Fitting an antibody to a DUF2470 protein

How can one binder satisfy acidic, basic and oily surfaces at once? This largely helical site on a DUF2470 domain-containing protein from Prochlorococcaceae presents aspartates, arginines, histidines and hydrophobic side chains together. All structures and binding effects here are computed predictions rather than measurements.

The target: MSADPLTAAVSERICKHMNDDHADAVLSYARHYGGIQQADQARMLAIHPDAMELEVDGATIRVPFDHTLGDSEDAHRTLVAMLRALPGPA

The starting antibody Fv: VH: QVQLVQSGAEVKKPGSSVKVSCKASGGTSSSRNDIWVRQAPGQGLEWMGRIRPSNGKTNYAQKFQGRVTITADKSTTTAYMELSSLRSEDTAVYYCARRVKDDALSVIRDWGQGTLVTVSS VL: DIQMTQSPSTLSASVGDRVTITCRASQSIYFLLAWYQQKPGKAPKLLIYKADELESGVPSRFSGSGSGTEFTLTISSLQPDDFATYYCQQLFYYPYTFGQGTKLEIK

Numbering is sequential along each chain. Antibody residues are marked heavy or light, and all others are the target's. Each candidate is compared with its parent, the best design so far.

Light Phe31, in CDR-L1, rests against the target's Val80 and Arg84. What happens if it becomes Ile? Predicted binding is greatly reduced, and no reliable pose emerges. In this parent, a smaller, branched side chain apparently cannot replace the ring.

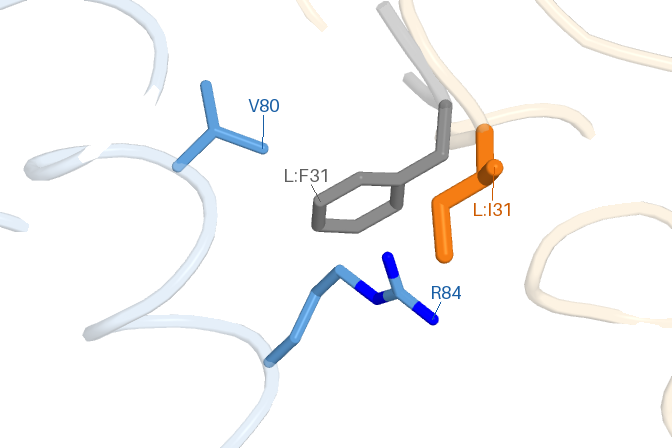
Light Phe31 to Ile beside Val80 and Arg84, with the old side chain gray, the new orange and target residues blue. Each close-up shows one of several predicted models, with close polar atoms joined by dashes; only those that persist from model to model count as bonds in the text.

What about light Phe31 to Leu together with light Phe92 to Leu? The latter position touches His17 and makes backbone hydrogen bonds to His17 and His22. This is a far poorer predicted binder, with an uncertain placement. Lost aromatic surface may be responsible, though the two effects cannot be separated.

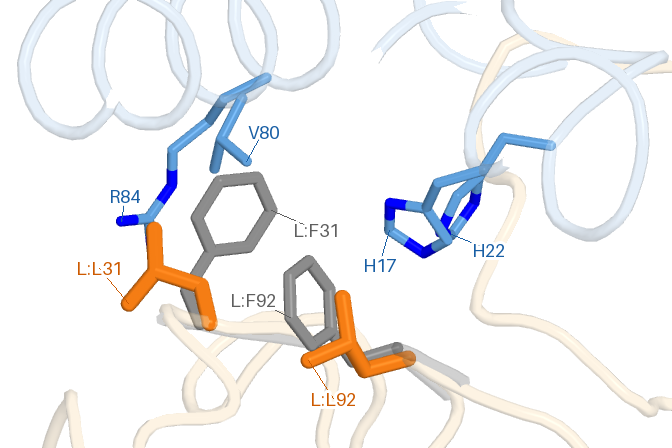
Light Phe31 to Leu and Phe92 to Leu, overlaid on the parent's pose, with His17, His22, Val80 and Arg84.

Heavy Asp102 forms a salt bridge with Arg31, while light Tyr94 contacts Asp21 and hydrogen-bonds to it through the backbone. How do heavy Asp102 to Gln and light Tyr94 to Pro fare together? They are computed to be highly unfavorable, leaving no dependable pose. Glutamine lacks the charge and proline lacks a backbone NH, so either could be the cause.

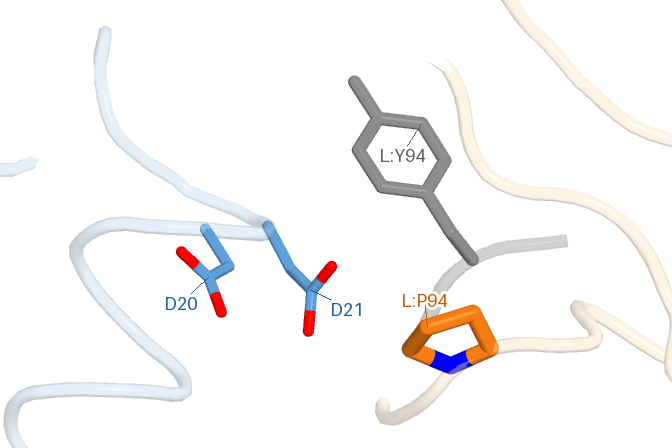
Light Tyr94 to Pro near Asp20 and Asp21.

Light Leu32 grazes His22 and Leu83, and light Tyr93 leans on His17. What follows from light Leu32 to Ile with light Tyr93 to Arg? The predicted effect is strongly negative. Without a trustworthy pose, neither change can be singled out.

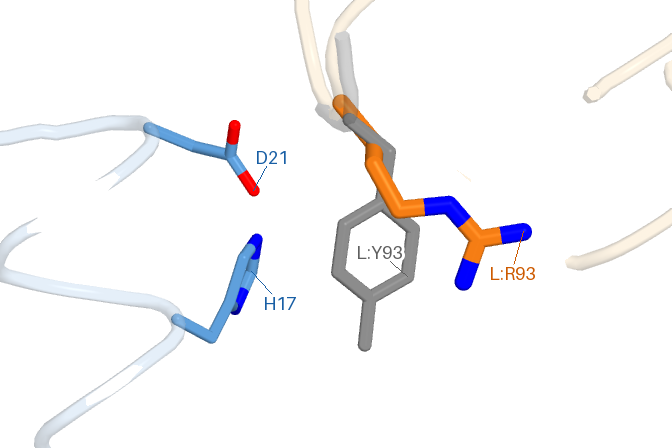
Light Tyr93 to Arg, overlaid on the parent's pose, with His17 and Asp21.

And light Tyr93 to Ser alone, at that same His17 contact? Predicted binding is again sharply reduced, and the pose is unresolved. Serine is probably too short to cover the histidine.

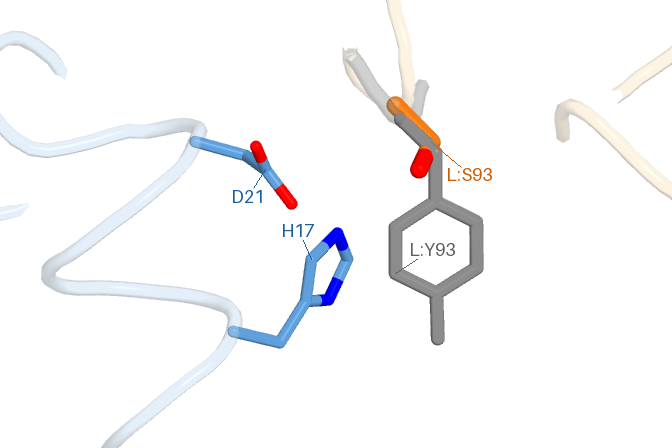
Light Tyr93 to Ser, overlaid on the parent's pose, with His17 and Asp21.

Light Tyr30 hydrogen-bonds to Glu73 and lies across His76, Arg77 and Val80. What does Asn do here? It is expected to reduce affinity greatly, and the antibody cannot be placed with confidence. Asparagine can form hydrogen bonds, but presumably cannot span that stretch of helix.

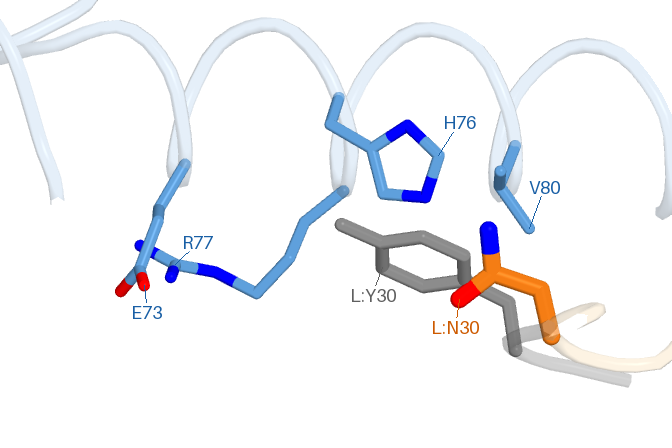
Light Tyr30 to Asn with Glu73, His76, Arg77 and Val80.

What comes of heavy Arg52 to Tyr, where the arginine pairs with Asp24? Predicted binding is about unchanged, so the starting design remains the parent. The tyrosine meets Ala23, while heavy Arg32 loses its packing against Asp24. The new contact may offset the losses, or this salt bridge may matter little.

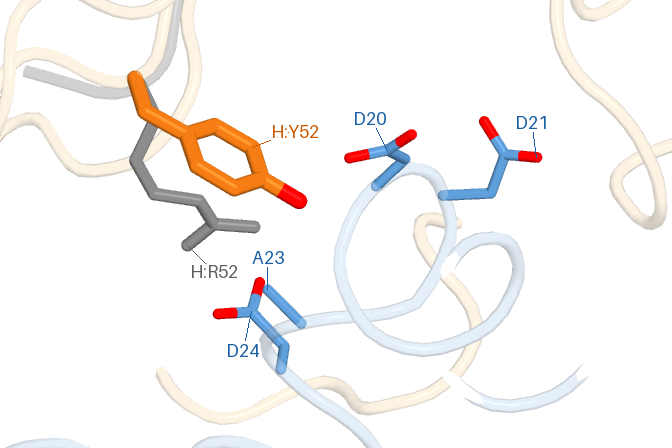
Heavy Arg52 to Tyr with Asp20, Asp21, Ala23 and Asp24.

Heavy Ser106 has no lasting target contact, and light Tyr94 sits against Asp21. What if we combine heavy Ser106 to Asn with light Tyr94 to Ser? Predicted binding is improved, and this candidate becomes the parent. Heavy Asn106 hydrogen-bonds to Asp21's backbone, light Ser94 keeps its own backbone bond, and light Tyr96 gains a bond to Asp21. A fuller polar network around the aspartate likely helps, though the credit belongs to the pair.

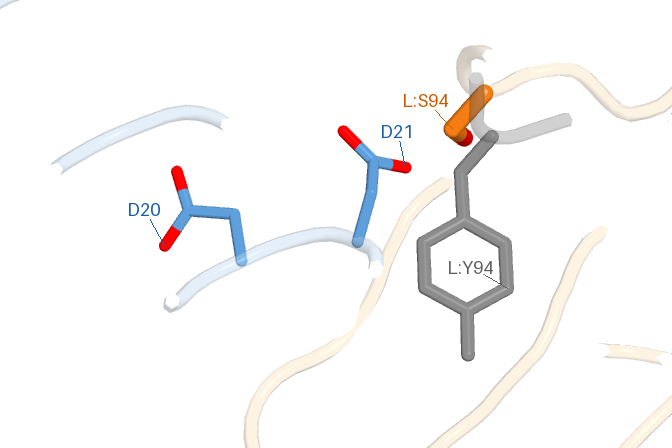
Light Tyr94 to Ser near Asp20 and Asp21.

In this parent, light Phe92 touches Met1 and His17. How does Trp compare? It gives a better predicted binder and is carried forward. The backbone bonds persist, and the indole contacts His17, His22, His76 and Val80. Light Tyr30 also gains packing with Glu73, and light Ser94 another bond to Asp21. The larger ring seems to bridge two stretches of the target.

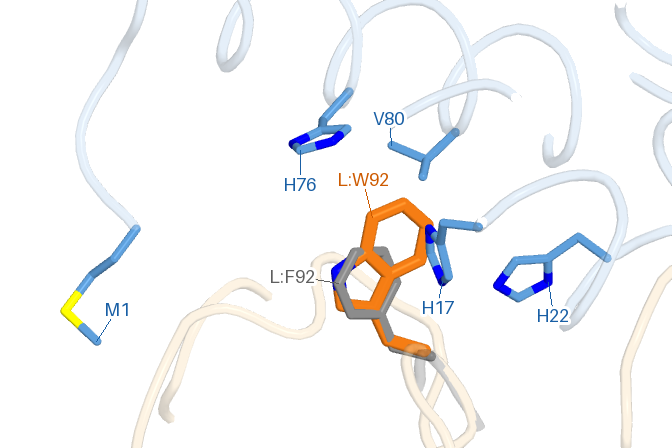
Light Phe92 to Trp among Met1, His17, His22, His76 and Val80.

Light Phe31 now covers Val80, Leu83 and Arg84. What would Val do? Predicted binding is essentially unchanged, and Phe stays. Valine reaches only Arg84, and light Leu32 picks up Val80, while light Tyr30 loses its Glu73 packing and light Lys50 its bond to Arg84. Given the earlier Ile result, the intervening changes may have made this ring less essential.

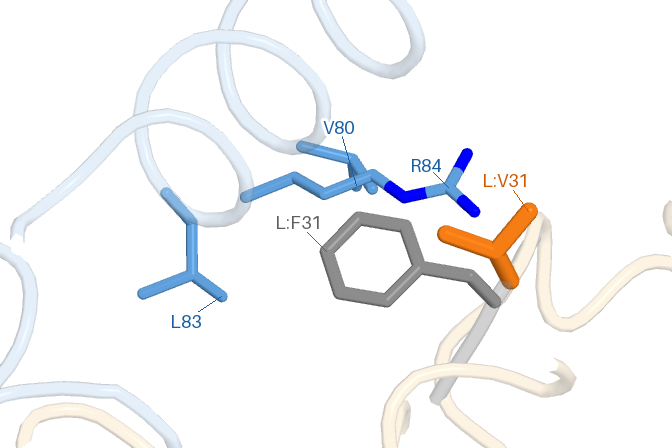
Light Phe31 to Val with Val80, Leu83 and Arg84.

And light Phe31 to Arg, on the same patch? The change is computed to be very unfavorable. The arginine lies against Arg84, the pose shifts, and the links from heavy Arg52 to Asp20's backbone and heavy Asp102 to Arg31 disappear. Repulsion between positive charges is the likely cause.

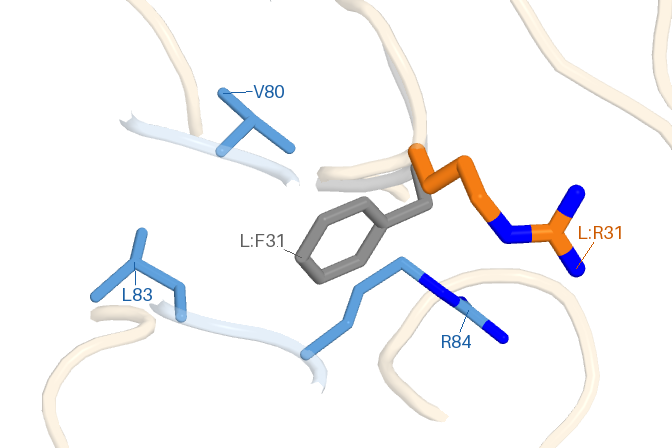
Light Phe31 to Arg with Val80, Leu83 and Arg84.

Light Tyr96 presses against Asp21 and hydrogen-bonds to it, including to its backbone. What happens when Phe replaces it, removing the hydroxyl? The predicted effect is positive, making this the new parent. The ring still touches Asp21, without those bonds. The contacts do not explain the gain, though Asp21 perhaps has enough polar partners already.

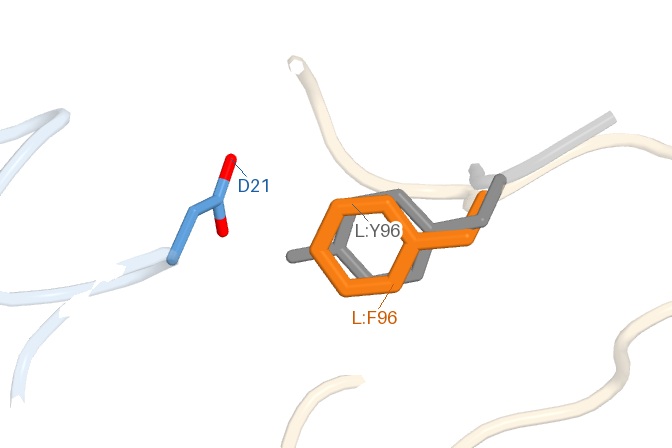
Light Tyr96 to Phe beside Asp21.

Heavy Lys101 has no steady partner, while light Tyr93 rests on His17. What about heavy Lys101 to Arg with light Tyr93 to Lys? Predicted binding hardly moves, and neither is kept. The arginine approaches the like-charged Arg31, and the lysine preserves the His17 contact. Its long chain may supply packing that serine could not.

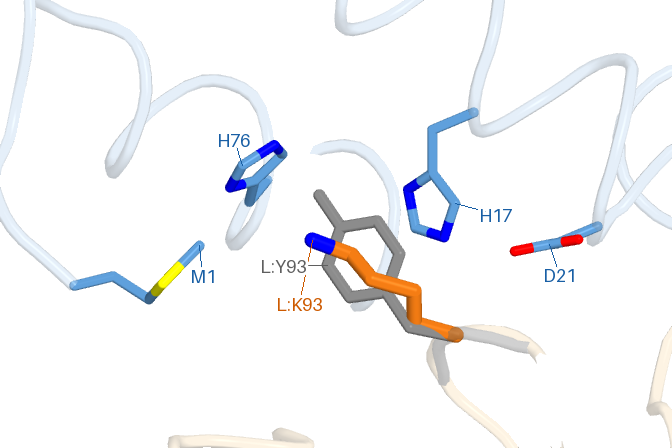
Light Tyr93 to Lys with Met1, His17, Asp21 and His76.

Heavy Val100 makes no regular contact, and heavy Asp103 only brushes Asp24. How do heavy Val100 to Asp and heavy Asp103 to Asn fare? The predicted effect is neutral, so the parent stands. Neither engages the target any further, which probably explains it.

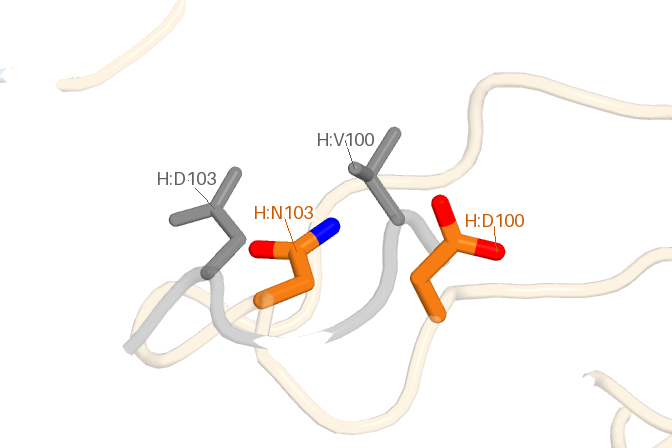
Heavy Val100 to Asp and Asp103 to Asn, with no target residue close enough to draw.

What of heavy Ala104 to Ser, where the alanine nestles against Ala25? Expected affinity is about the same, and Ala remains. Serine holds that contact, suggesting that either small side chain fits.

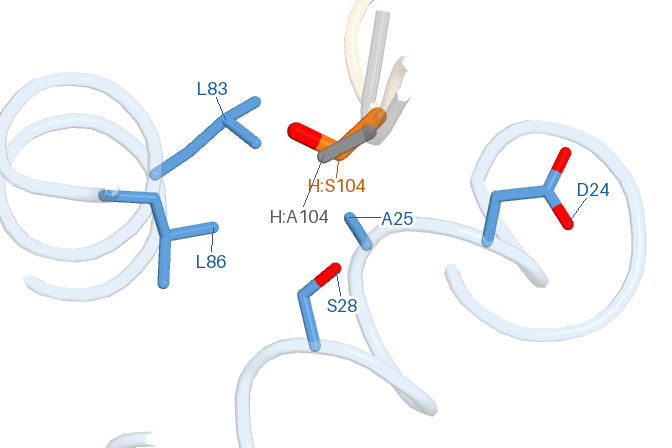
Heavy Ala104 to Ser with Asp24, Ala25, Ser28, Leu83 and Leu86.

What does heavy Asp103 to Asn do alone, at the fringe of Asp24? It leaves predicted binding much as before and is not adopted. The contact stays marginal, so this charge seems to matter little.

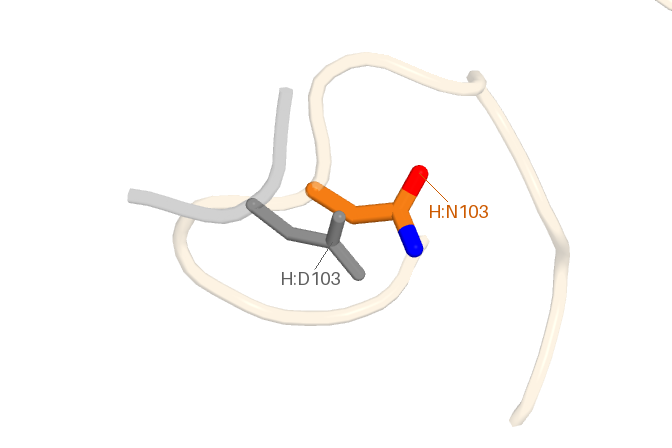
Heavy Asp103 to Asn, with no target residue near enough to show.

And heavy Lys101 to Arg by itself, where the lysine lacks a partner? This is computed to be roughly neutral, and Lys stays. The arginine finds no stable contact either, so it presumably adds little.

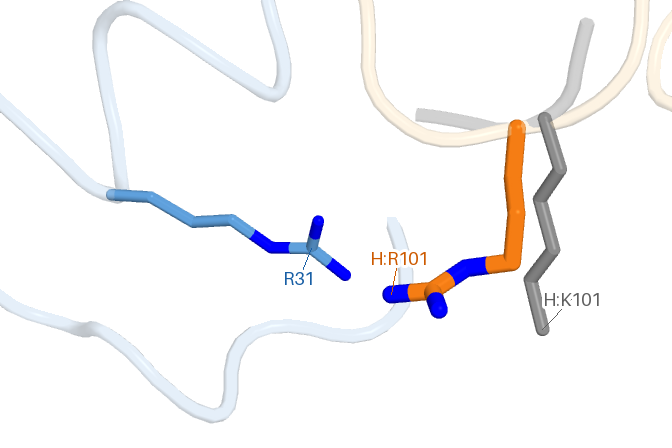
Heavy Lys101 to Arg with the target's Arg31.

Heavy Arg32 lies against Asp24 and forms a salt bridge with it. What if it becomes Leu? Predicted binding is about unchanged, and the parent is retained. Leucine makes no consistent contact, while heavy Asp103 now touches Pro89. Heavy Arg99, which also pairs with Asp24, may make the bridge dispensable.

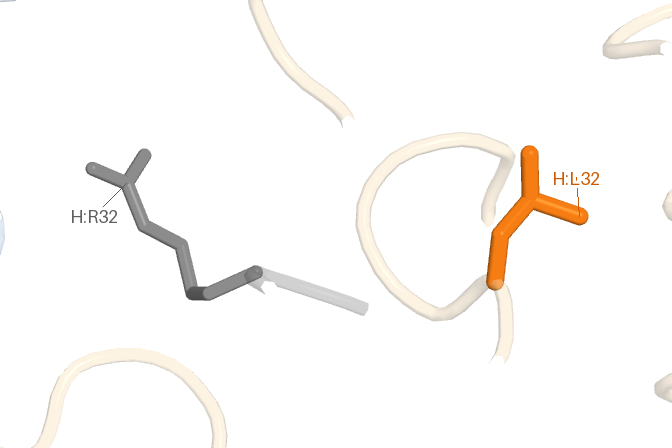
Heavy Arg32 to Leu, with the parent overlaid on the new pose and no target residue close enough to draw.

The best design overall carries heavy Ser106 to Asn, light Phe92 to Trp, light Tyr94 to Ser and light Tyr96 to Phe. It is a far better predicted binder than the start, with a confidently modelled interface.

Its sequence: VH: QVQLVQSGAEVKKPGSSVKVSCKASGGTSSSRNDIWVRQAPGQGLEWMGRIRPSNGKTNYAQKFQGRVTITADKSTTTAYMELSSLRSEDTAVYYCARRVKDDALNVIRDWGQGTLVTVSS VL: DIQMTQSPSTLSASVGDRVTITCRASQSIYFLLAWYQQKPGKAPKLLIYKADELESGVPSRFSGSGSGTEFTLTISSLQPDDFATYYCQQLWYSPFTFGQGTKLEIK

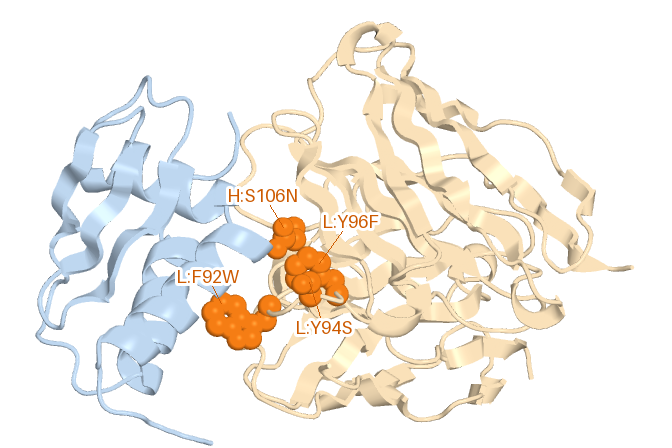
The whole final complex, with the target pale blue, the antibody pale orange and changed side chains as orange spheres.

So what does this target want? The predictions favor broad aromatic coverage of its histidines and the helix around Val80, using Tyr at light 30 and Trp at light 92. Phe is the safest choice at light 31, although Val is tolerated in a later parent. Light 93 appears to need enough length to reach His17. Around Asp21, they favor heavy Asn106 together with light Ser94, plus Phe at light 96.

Opposite charges complete the modelled interface: heavy Arg32 and Arg99 meet Asp24, heavy Asp102 meets Arg31, and light Asp52 meets Arg84. Not every salt bridge appears essential, and the changes tried at heavy 100, 101, 103 and 104 offer little. The predictions argue against a positive charge facing Arg84 and short polar side chains at light 30 or 93, and, less certainly, against proline at light 94.